# Binder substitutions at a helical site on an acyl carrier protein

The site on this actinomycete acyl carrier protein posed a mixed chemical problem. Exposed nonpolar side chains lay among acidic and polar residues, so a binder had to cover hydrophobic surface without leaving buried charges or hydrogen-bonding groups unpaired.

Target sequence: MDQSQFDQLVEEICAVQVTDPATPLVDLGVDSLHTVALVMAVEDRFGIELDPDALADLSHLSPAGLLRAVREQRQGAEPAPAAVPAER

Starting minibinder, 78 residues: SPREMSRFLKRQVMKIIEIQAAGGPDEPRRIAEAVTRESVREMERMHRELKRRGMPNTLDAWVFDQAISVARAARRAA

Structure prediction before any mutation:
């Protein structure tokens, strides 16, 4: 899923327009209940469970930041497969 | 566990949001039926647990507080 598709998911769940994915959700007018609903939709879409502590800073959570956190968590859960075991 | 609390909270939140989006004159009753007295007590227990762990300013703690408030208001209005 690219950033544009992710922004559409945010717009559908939160009933807002995402004009700049770097804009924090709170500045788009998204409340805490809808932020959790978005997190759920993201977890279902990517088949992951985001760590609640990773989402502790609501005031800076943006659509771009959330997608980046998802990508980093998926990459962090899988060892870098080309870095070490490929060299025998 | 924090993950179990987060999953429970998310289930309650989705019930509230879907009913609010549908709206209508029965909204308080529908919320009170979906988020039962037992569920409210469990959310209150989990909210106290987050405070006890020193986590009162996390997303989940704020959402527990808001969800409890919404559910209690709906029960009073139903």
């Amino acid at each position: 899923m690219d950033q544009s598709q992710f922004d559409q998911l945010v717009e559908e769940i939160c009933a807002v327009q995402v004009t700049d994915p770097a804009t924090p959700l709170v500045d788009l007018g998204v409340d805490s209940l809808h932020t959790v609903a978005l997190v759920m939709a993201v977890e279902d879409r990517f088949g992951i469970e985001l760590d609640p502590d990773a989402l502790a800073d609501l005031s800076h959570l943006s659509p771009a930041g959330l997608l980046r956190a998802v990508r980093e968590q998926r990459q962090g859960a899988e060892p870098a497969p080309a870095a070490v075991p490929a060299e025998r | 566990s924090p993950r179990e609390m987060s999953r429970f909270l998310k289930r309650q939140v989705m019930k509230i949001i879907e009913i609010q989006a549908a709206g209508g004159p029965d909204e308080p009753r529908r919320i009170a039926e979906a988020v039962t007295r037992e569920s409210v007590r469990e959310m209150e227990r989990m909210h106290r647990e987050l405070k006890r762990r020193g986590m009162p300013n996390t997303l989940d703690a704020w959402v527990f507080d808001q969800a409890i408030s919404v559910a209690r208001a709906a029960r009073r209005a139903a």

All structures and outcomes described here were computed, not measured. Each trial altered the working design, meaning the best binder up to that point, and every substitution refers to the binder.

## Trial 1. p.Lys10Glu, p.Met14Tyr and p.Val63Met

Together, p.Lys10Glu, p.Met14Tyr and p.Val63Met left predicted binding about level with the starting design, which was retained. Originally, in binder helix 1, Lys10 formed a salt bridge with target Glu43 and touched target Met40, while Met14 covered target Ala37 and Met40. In helix 4, binder Val63 met target Ser32 and Val36. The variant could not be placed reliably, so its contacts offered no explanation.

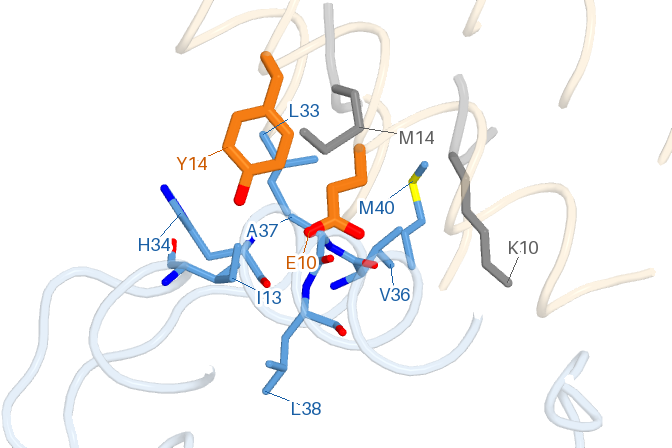
Substitutions p.Lys10Glu and p.Met14Tyr are overlaid on the earlier pose near target Val36, Ala37 and Met40, with old side chains gray, new ones orange and target residues blue. Each close-up shows one of several predicted models, with close polar atoms joined by dashes; the text follows the consensus of the predictions, so the two can differ.

## Trial 2. p.Thr58Ser

The p.Thr58Ser variant was predicted to bind far better and became the working design. Threonine at this loop position had made no steady contact, whereas serine rested against target Ala56 and shared a backbone hydrogen bond with it. Backbone bonds also appeared from binder Asn57 to target Leu58 and from binder Leu59 to target Leu55, and binder Pro2 reached target Pro52. Removing threonine's methyl group may have let the backbones align.

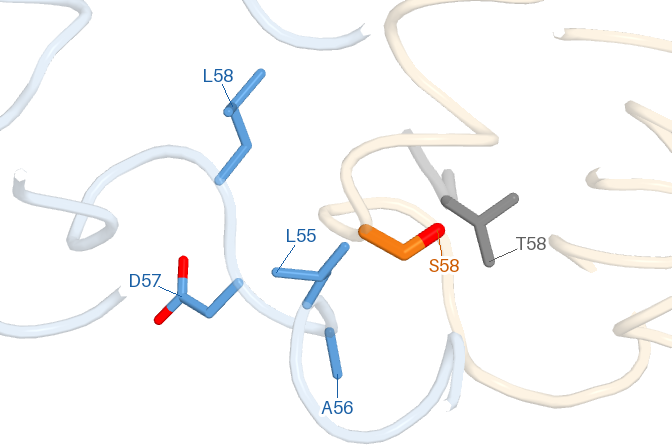
Substitution p.Thr58Ser is shown beside target Leu55, Ala56, Asp57 and Leu58.

## Trial 3. p.Ser58Ala

In silico, p.Ser58Ala greatly underperformed the working design and was dropped. Serine had engaged target Ala56, but the alanine variant had no dependable pose. Because alanine keeps the same backbone groups, the hydroxyl may have mattered indirectly, perhaps by stabilizing the start of binder helix 4.

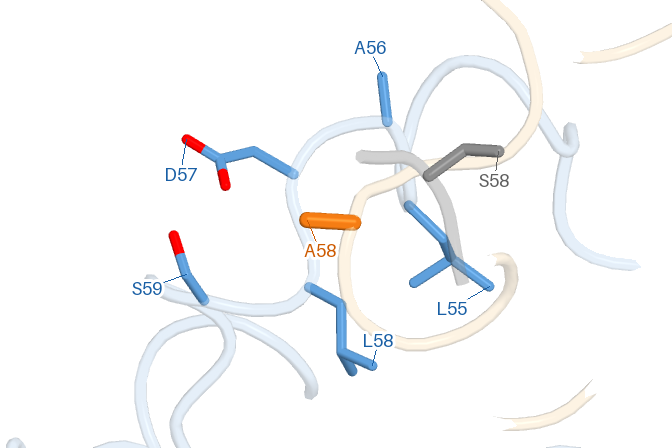
Substitution p.Ser58Ala is overlaid on the earlier pose near target Ala56 and Asp57.

## Trial 4. p.Asn57Ala

Predicted binding was far worse with p.Asn57Ala, so asparagine stayed. This loop residue had bonded to target Leu58 backbone to backbone, and its replacement left the binder's position uncertain. That bond did not itself explain a side-chain preference, although asparagine often supports tight turns.

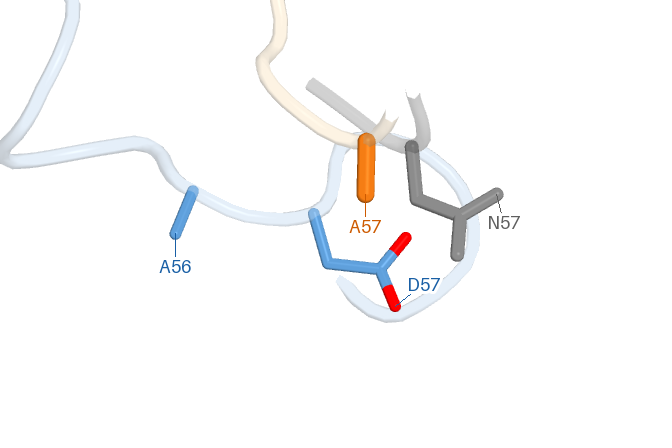
Substitution p.Asn57Ala appears with target Ala56 and Asp57.

## Trial 5. p.Arg3Lys

The p.Arg3Lys variant underperformed by a wide margin in silico and was discarded. In helix 1, arginine had formed a salt bridge with target Glu49, hydrogen-bonded to its backbone and leaned against target Pro52. Lysine held no steady contact. Binder Pro2 also lost target Pro52, and binder Asn57 and Ser58 lost their backbone bonds to the target. Charge alone thus seemed insufficient without arginine's broad, hydrogen-bonding guanidinium group.

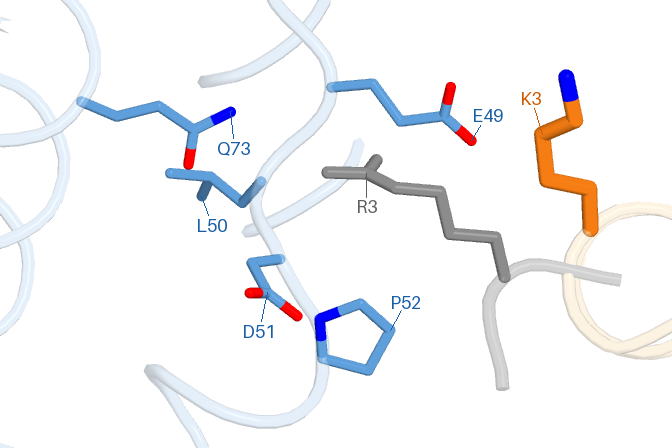
Substitution p.Arg3Lys is shown near target Glu49 and Pro52.

## Trial 6. p.Leu59Glu

With p.Leu59Glu, the design was predicted to bind much worse, and leucine was kept. From helix 4, it had nestled among target Thr35, Val36, Leu55 and Leu58. The variant lacked a credible pose, plausibly because burying a carboxylate among largely nonpolar residues is costly.

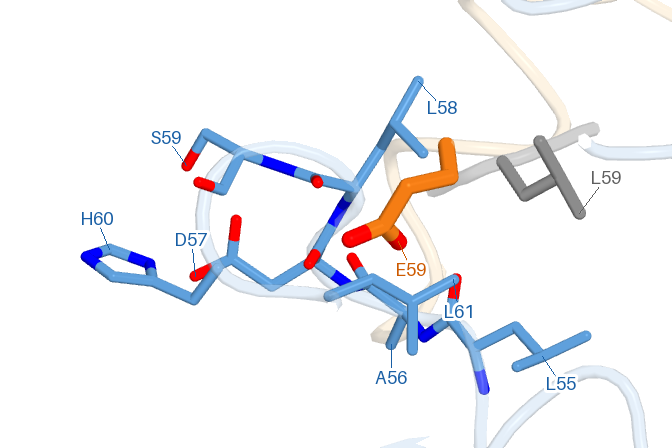
Substitution p.Leu59Glu is superimposed on the earlier pose near target Leu55 and Leu58.

## Trial 7. p.Leu59Ile

Substitution p.Leu59Ile strongly underperformed in silico and was not adopted. Neither leucine's nonpolar contacts nor its backbone bond to target Leu55 could be confirmed in the uncertain model. Isoleucine is similarly hydrophobic but branches nearer the backbone, suggesting that shape mattered as well as polarity.

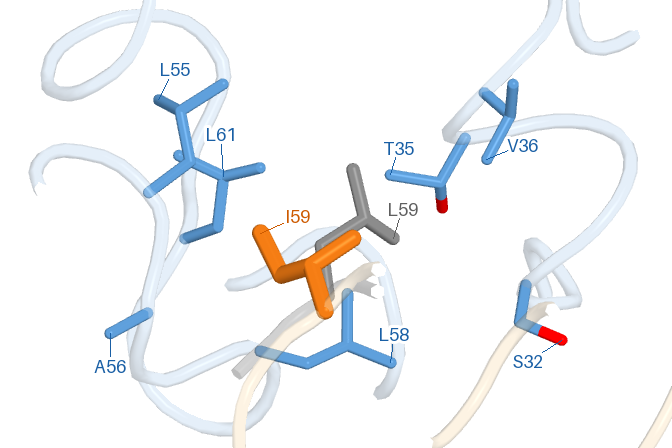
Substitution p.Leu59Ile appears among target Thr35, Val36, Leu55 and Leu58.

## Trial 8. p.Asn57Lys

The p.Asn57Lys variant was predicted to bind far worse and was set aside. No trustworthy pose replaced the one with a backbone bond to target Leu58. Since neither alanine nor lysine served, asparagine may have helped to shape the loop.

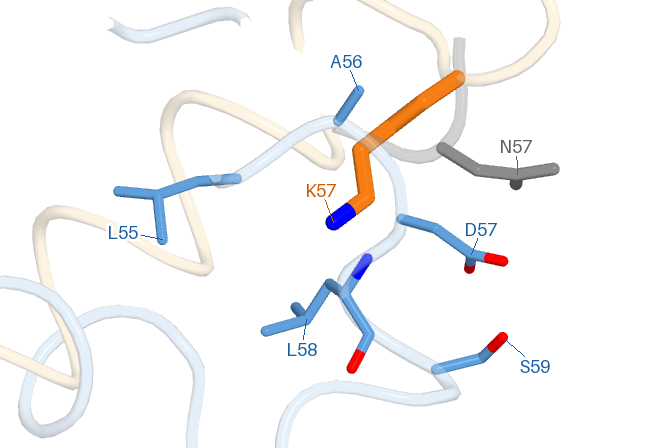
Substitution p.Asn57Lys is overlaid on the earlier pose beside target Asp57 and Leu58.

## Trial 9. p.Arg3Asn

Introducing p.Arg3Asn made predicted binding much worse, and arginine remained. The variant's placement was unresolved. A short, neutral amide could not reproduce the salt bridge to target Glu49 and probably lacked the reach for arginine's other contacts.

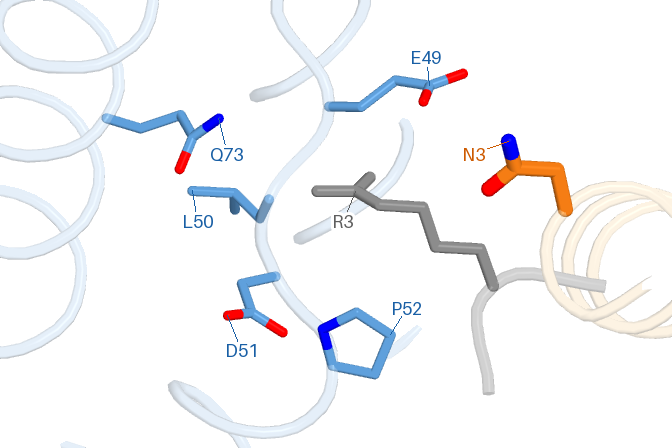
Substitution p.Arg3Asn is drawn with target Glu49 and Pro52.

## Trial 10. p.Ile17Leu

The p.Ile17Leu variant outperformed the working design in silico and replaced it. Both side chains lay against target Leu33 and His34, so the contacts did not explain the gain. Leucine's greater helical propensity may have benefited binder helix 1.

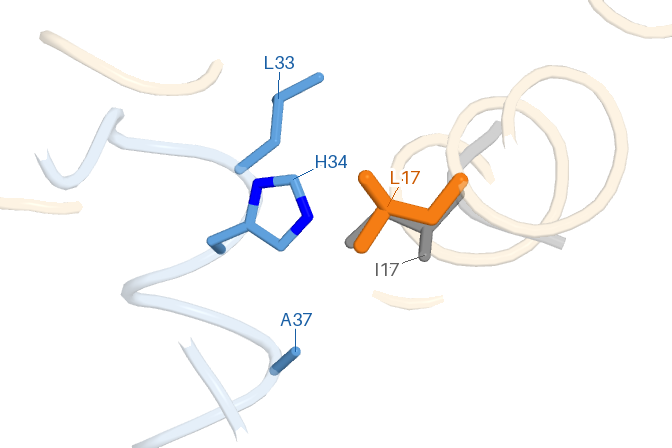
Substitution p.Ile17Leu is shown with target Leu33, His34 and Ala37.

## Trial 11. p.Val63Ala

For p.Val63Ala, predicted binding was far better, and the substitution was carried forward. Valine had touched target Ser32 and Val36, while alanine touched only the serine. The smaller residue may have let helix 4 sit more comfortably against the target. Methionine had been tried here only alongside other substitutions, so it gave no independent test of size.

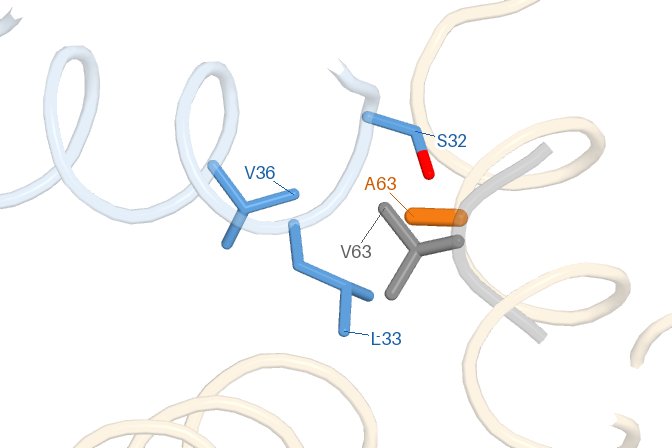
Substitution p.Val63Ala appears beside target Ser32, Leu33 and Val36.

## Trial 12. p.Met14Arg

Substitution p.Met14Arg roughly matched the working design in silico and was not kept. Both residues contacted target Met40 from helix 1, suggesting that arginine's aliphatic stem could stand in for methionine.

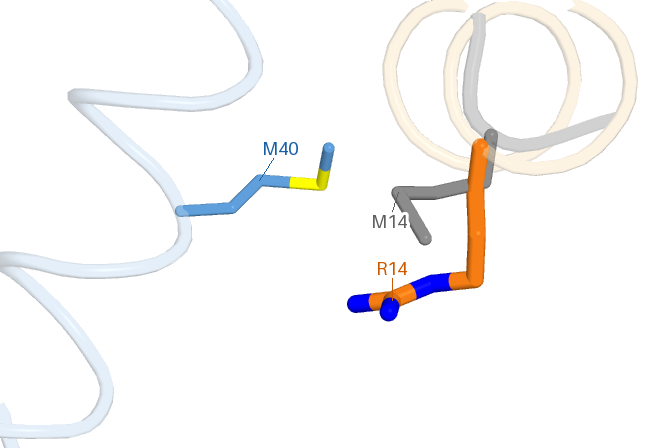
Substitution p.Met14Arg is shown with target Met40.

## Trial 13. p.Val13Arg

The p.Val13Arg variant was predicted to bind much worse, so valine stayed. It had covered target Leu33 and Val36 from helix 1, whereas arginine yielded no reliable arrangement. A long, charged side chain probably suited this hydrophobic patch poorly.

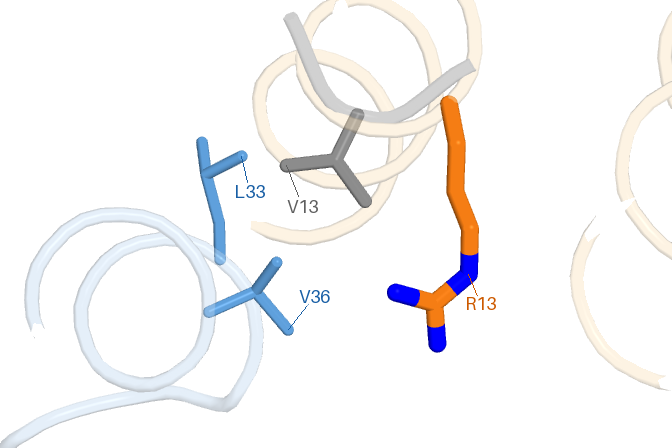
Substitution p.Val13Arg is drawn near target Leu33 and Val36.

## Trial 14. p.Arg7Tyr, p.Val13Ala and p.Asn57Ser

Combined, p.Arg7Tyr, p.Val13Ala and p.Asn57Ser greatly underperformed in silico and were abandoned. In helix 1, binder Arg7 had formed a salt bridge with target Glu49, and binder Val13 had met target Leu33 and Val36. Binder Asn57 had bonded to the backbone of target Leu58. The new pose was uncertain, and lost charge, reduced nonpolar surface or an altered loop could each have contributed.

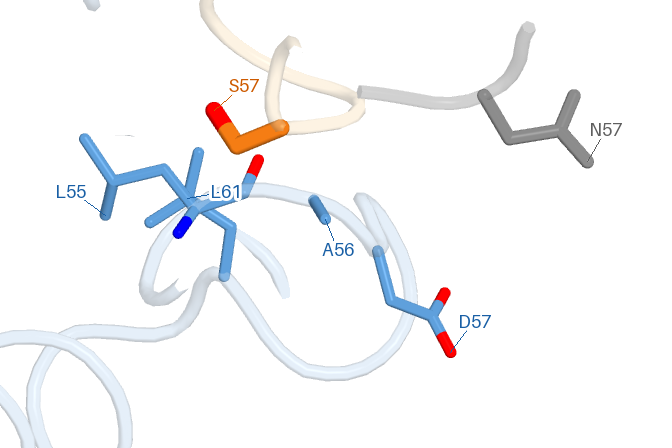
Substitution p.Asn57Ser is overlaid on the earlier pose near target Ala56 and Asp57.

## Trial 15. p.Pro2Leu, p.Trp62Val and p.Gln66His

The variant carrying p.Pro2Leu, p.Trp62Val and p.Gln66His was predicted to bind better, and all three were kept. In helix 1, binder Leu2 preserved proline's contact with target Pro52. In helix 4, binder Val62 retained tryptophan's contact with target Leu58 and added target Ser32. Like glutamine, binder His66 lay against target Asp31 and Leu33 and hydrogen-bonded to target Ser32, but it lacked the bonds to that aspartate and to the serine's backbone. Improved fit may have offset those losses, though no single substitution could be credited.

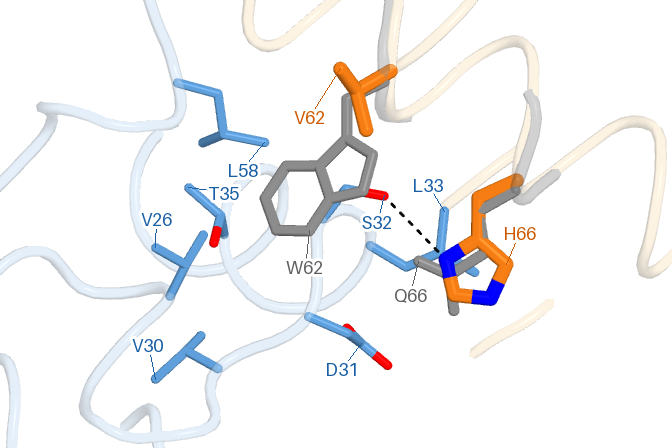
Substitutions p.Gln66His and p.Trp62Val appear with target Asp31, Ser32, Leu33 and Leu58.

## Trial 16. p.Ala67Leu

Predicted binding was essentially unchanged by p.Ala67Leu, and alanine remained. In helix 4, leucine made fuller contact with target Leu33, which alanine had only grazed, but binder Ala63 lost target Ser32. These effects may have cancelled.

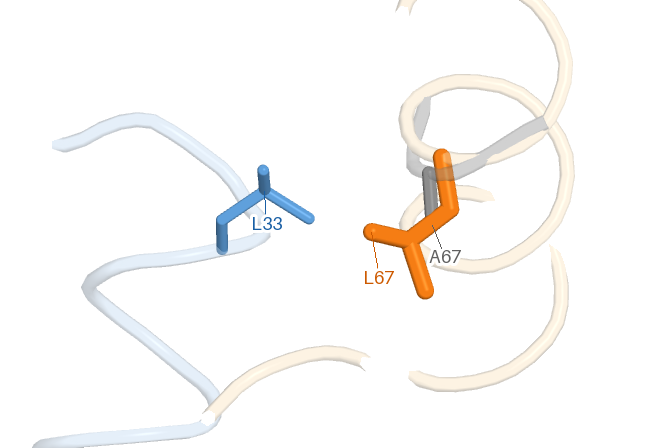
Substitution p.Ala67Leu is shown beside target Leu33.

## The final design and what the predictions favored

The best design came from trial 15 and carried p.Pro2Leu, p.Ile17Leu, p.Thr58Ser, p.Trp62Val, p.Val63Ala and p.Gln66His. It far outperformed the starting design in silico, with a confidently modelled interface.

Final sequence: SLREMSRFLKRQVMKILEIQAAGGPDEPRRIAEAVTRESVREMERMHRELKRRGMPNSLDAVAFDHAISVARAARRAA

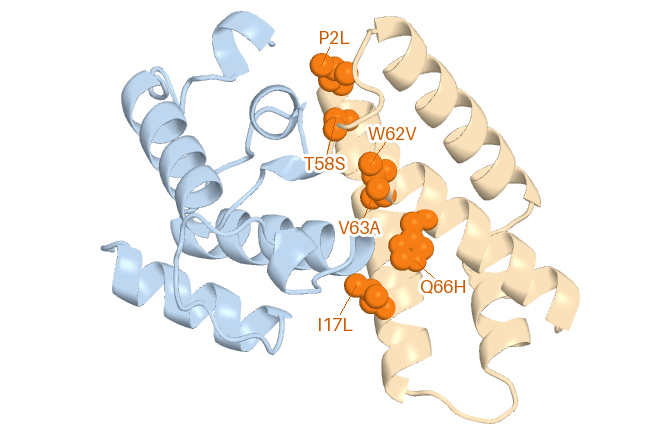
The final complex is shown with the target pale blue, the binder pale orange and side chains differing from the start as orange spheres.

The predictions favored a closely fitted nonpolar center flanked by polar anchors. Binder Val13 and Leu17 covered the patch around target Leu33, and binder Leu59 fitted beside target Val36, Leu55 and Leu58. Small alanine was preferred to valine at binder position 63. One anchor was binder Arg3 at target Glu49, and the other was the binder's Asn57–Ser58 loop, paired with the target backbone. Binder Arg7 and Lys10 supplied further salt bridges, and binder Leu2, Val62 and His66 were favored as a group, but none of these five was tested alone.

The predictions argued against glutamate at binder position 59 and arginine at 13, although arginine was tolerated at 14, as was extra bulk at 67. Even conservative alternatives were strongly disfavored at key binder positions: lysine at 3, threonine or alanine at 58, and isoleucine at 59.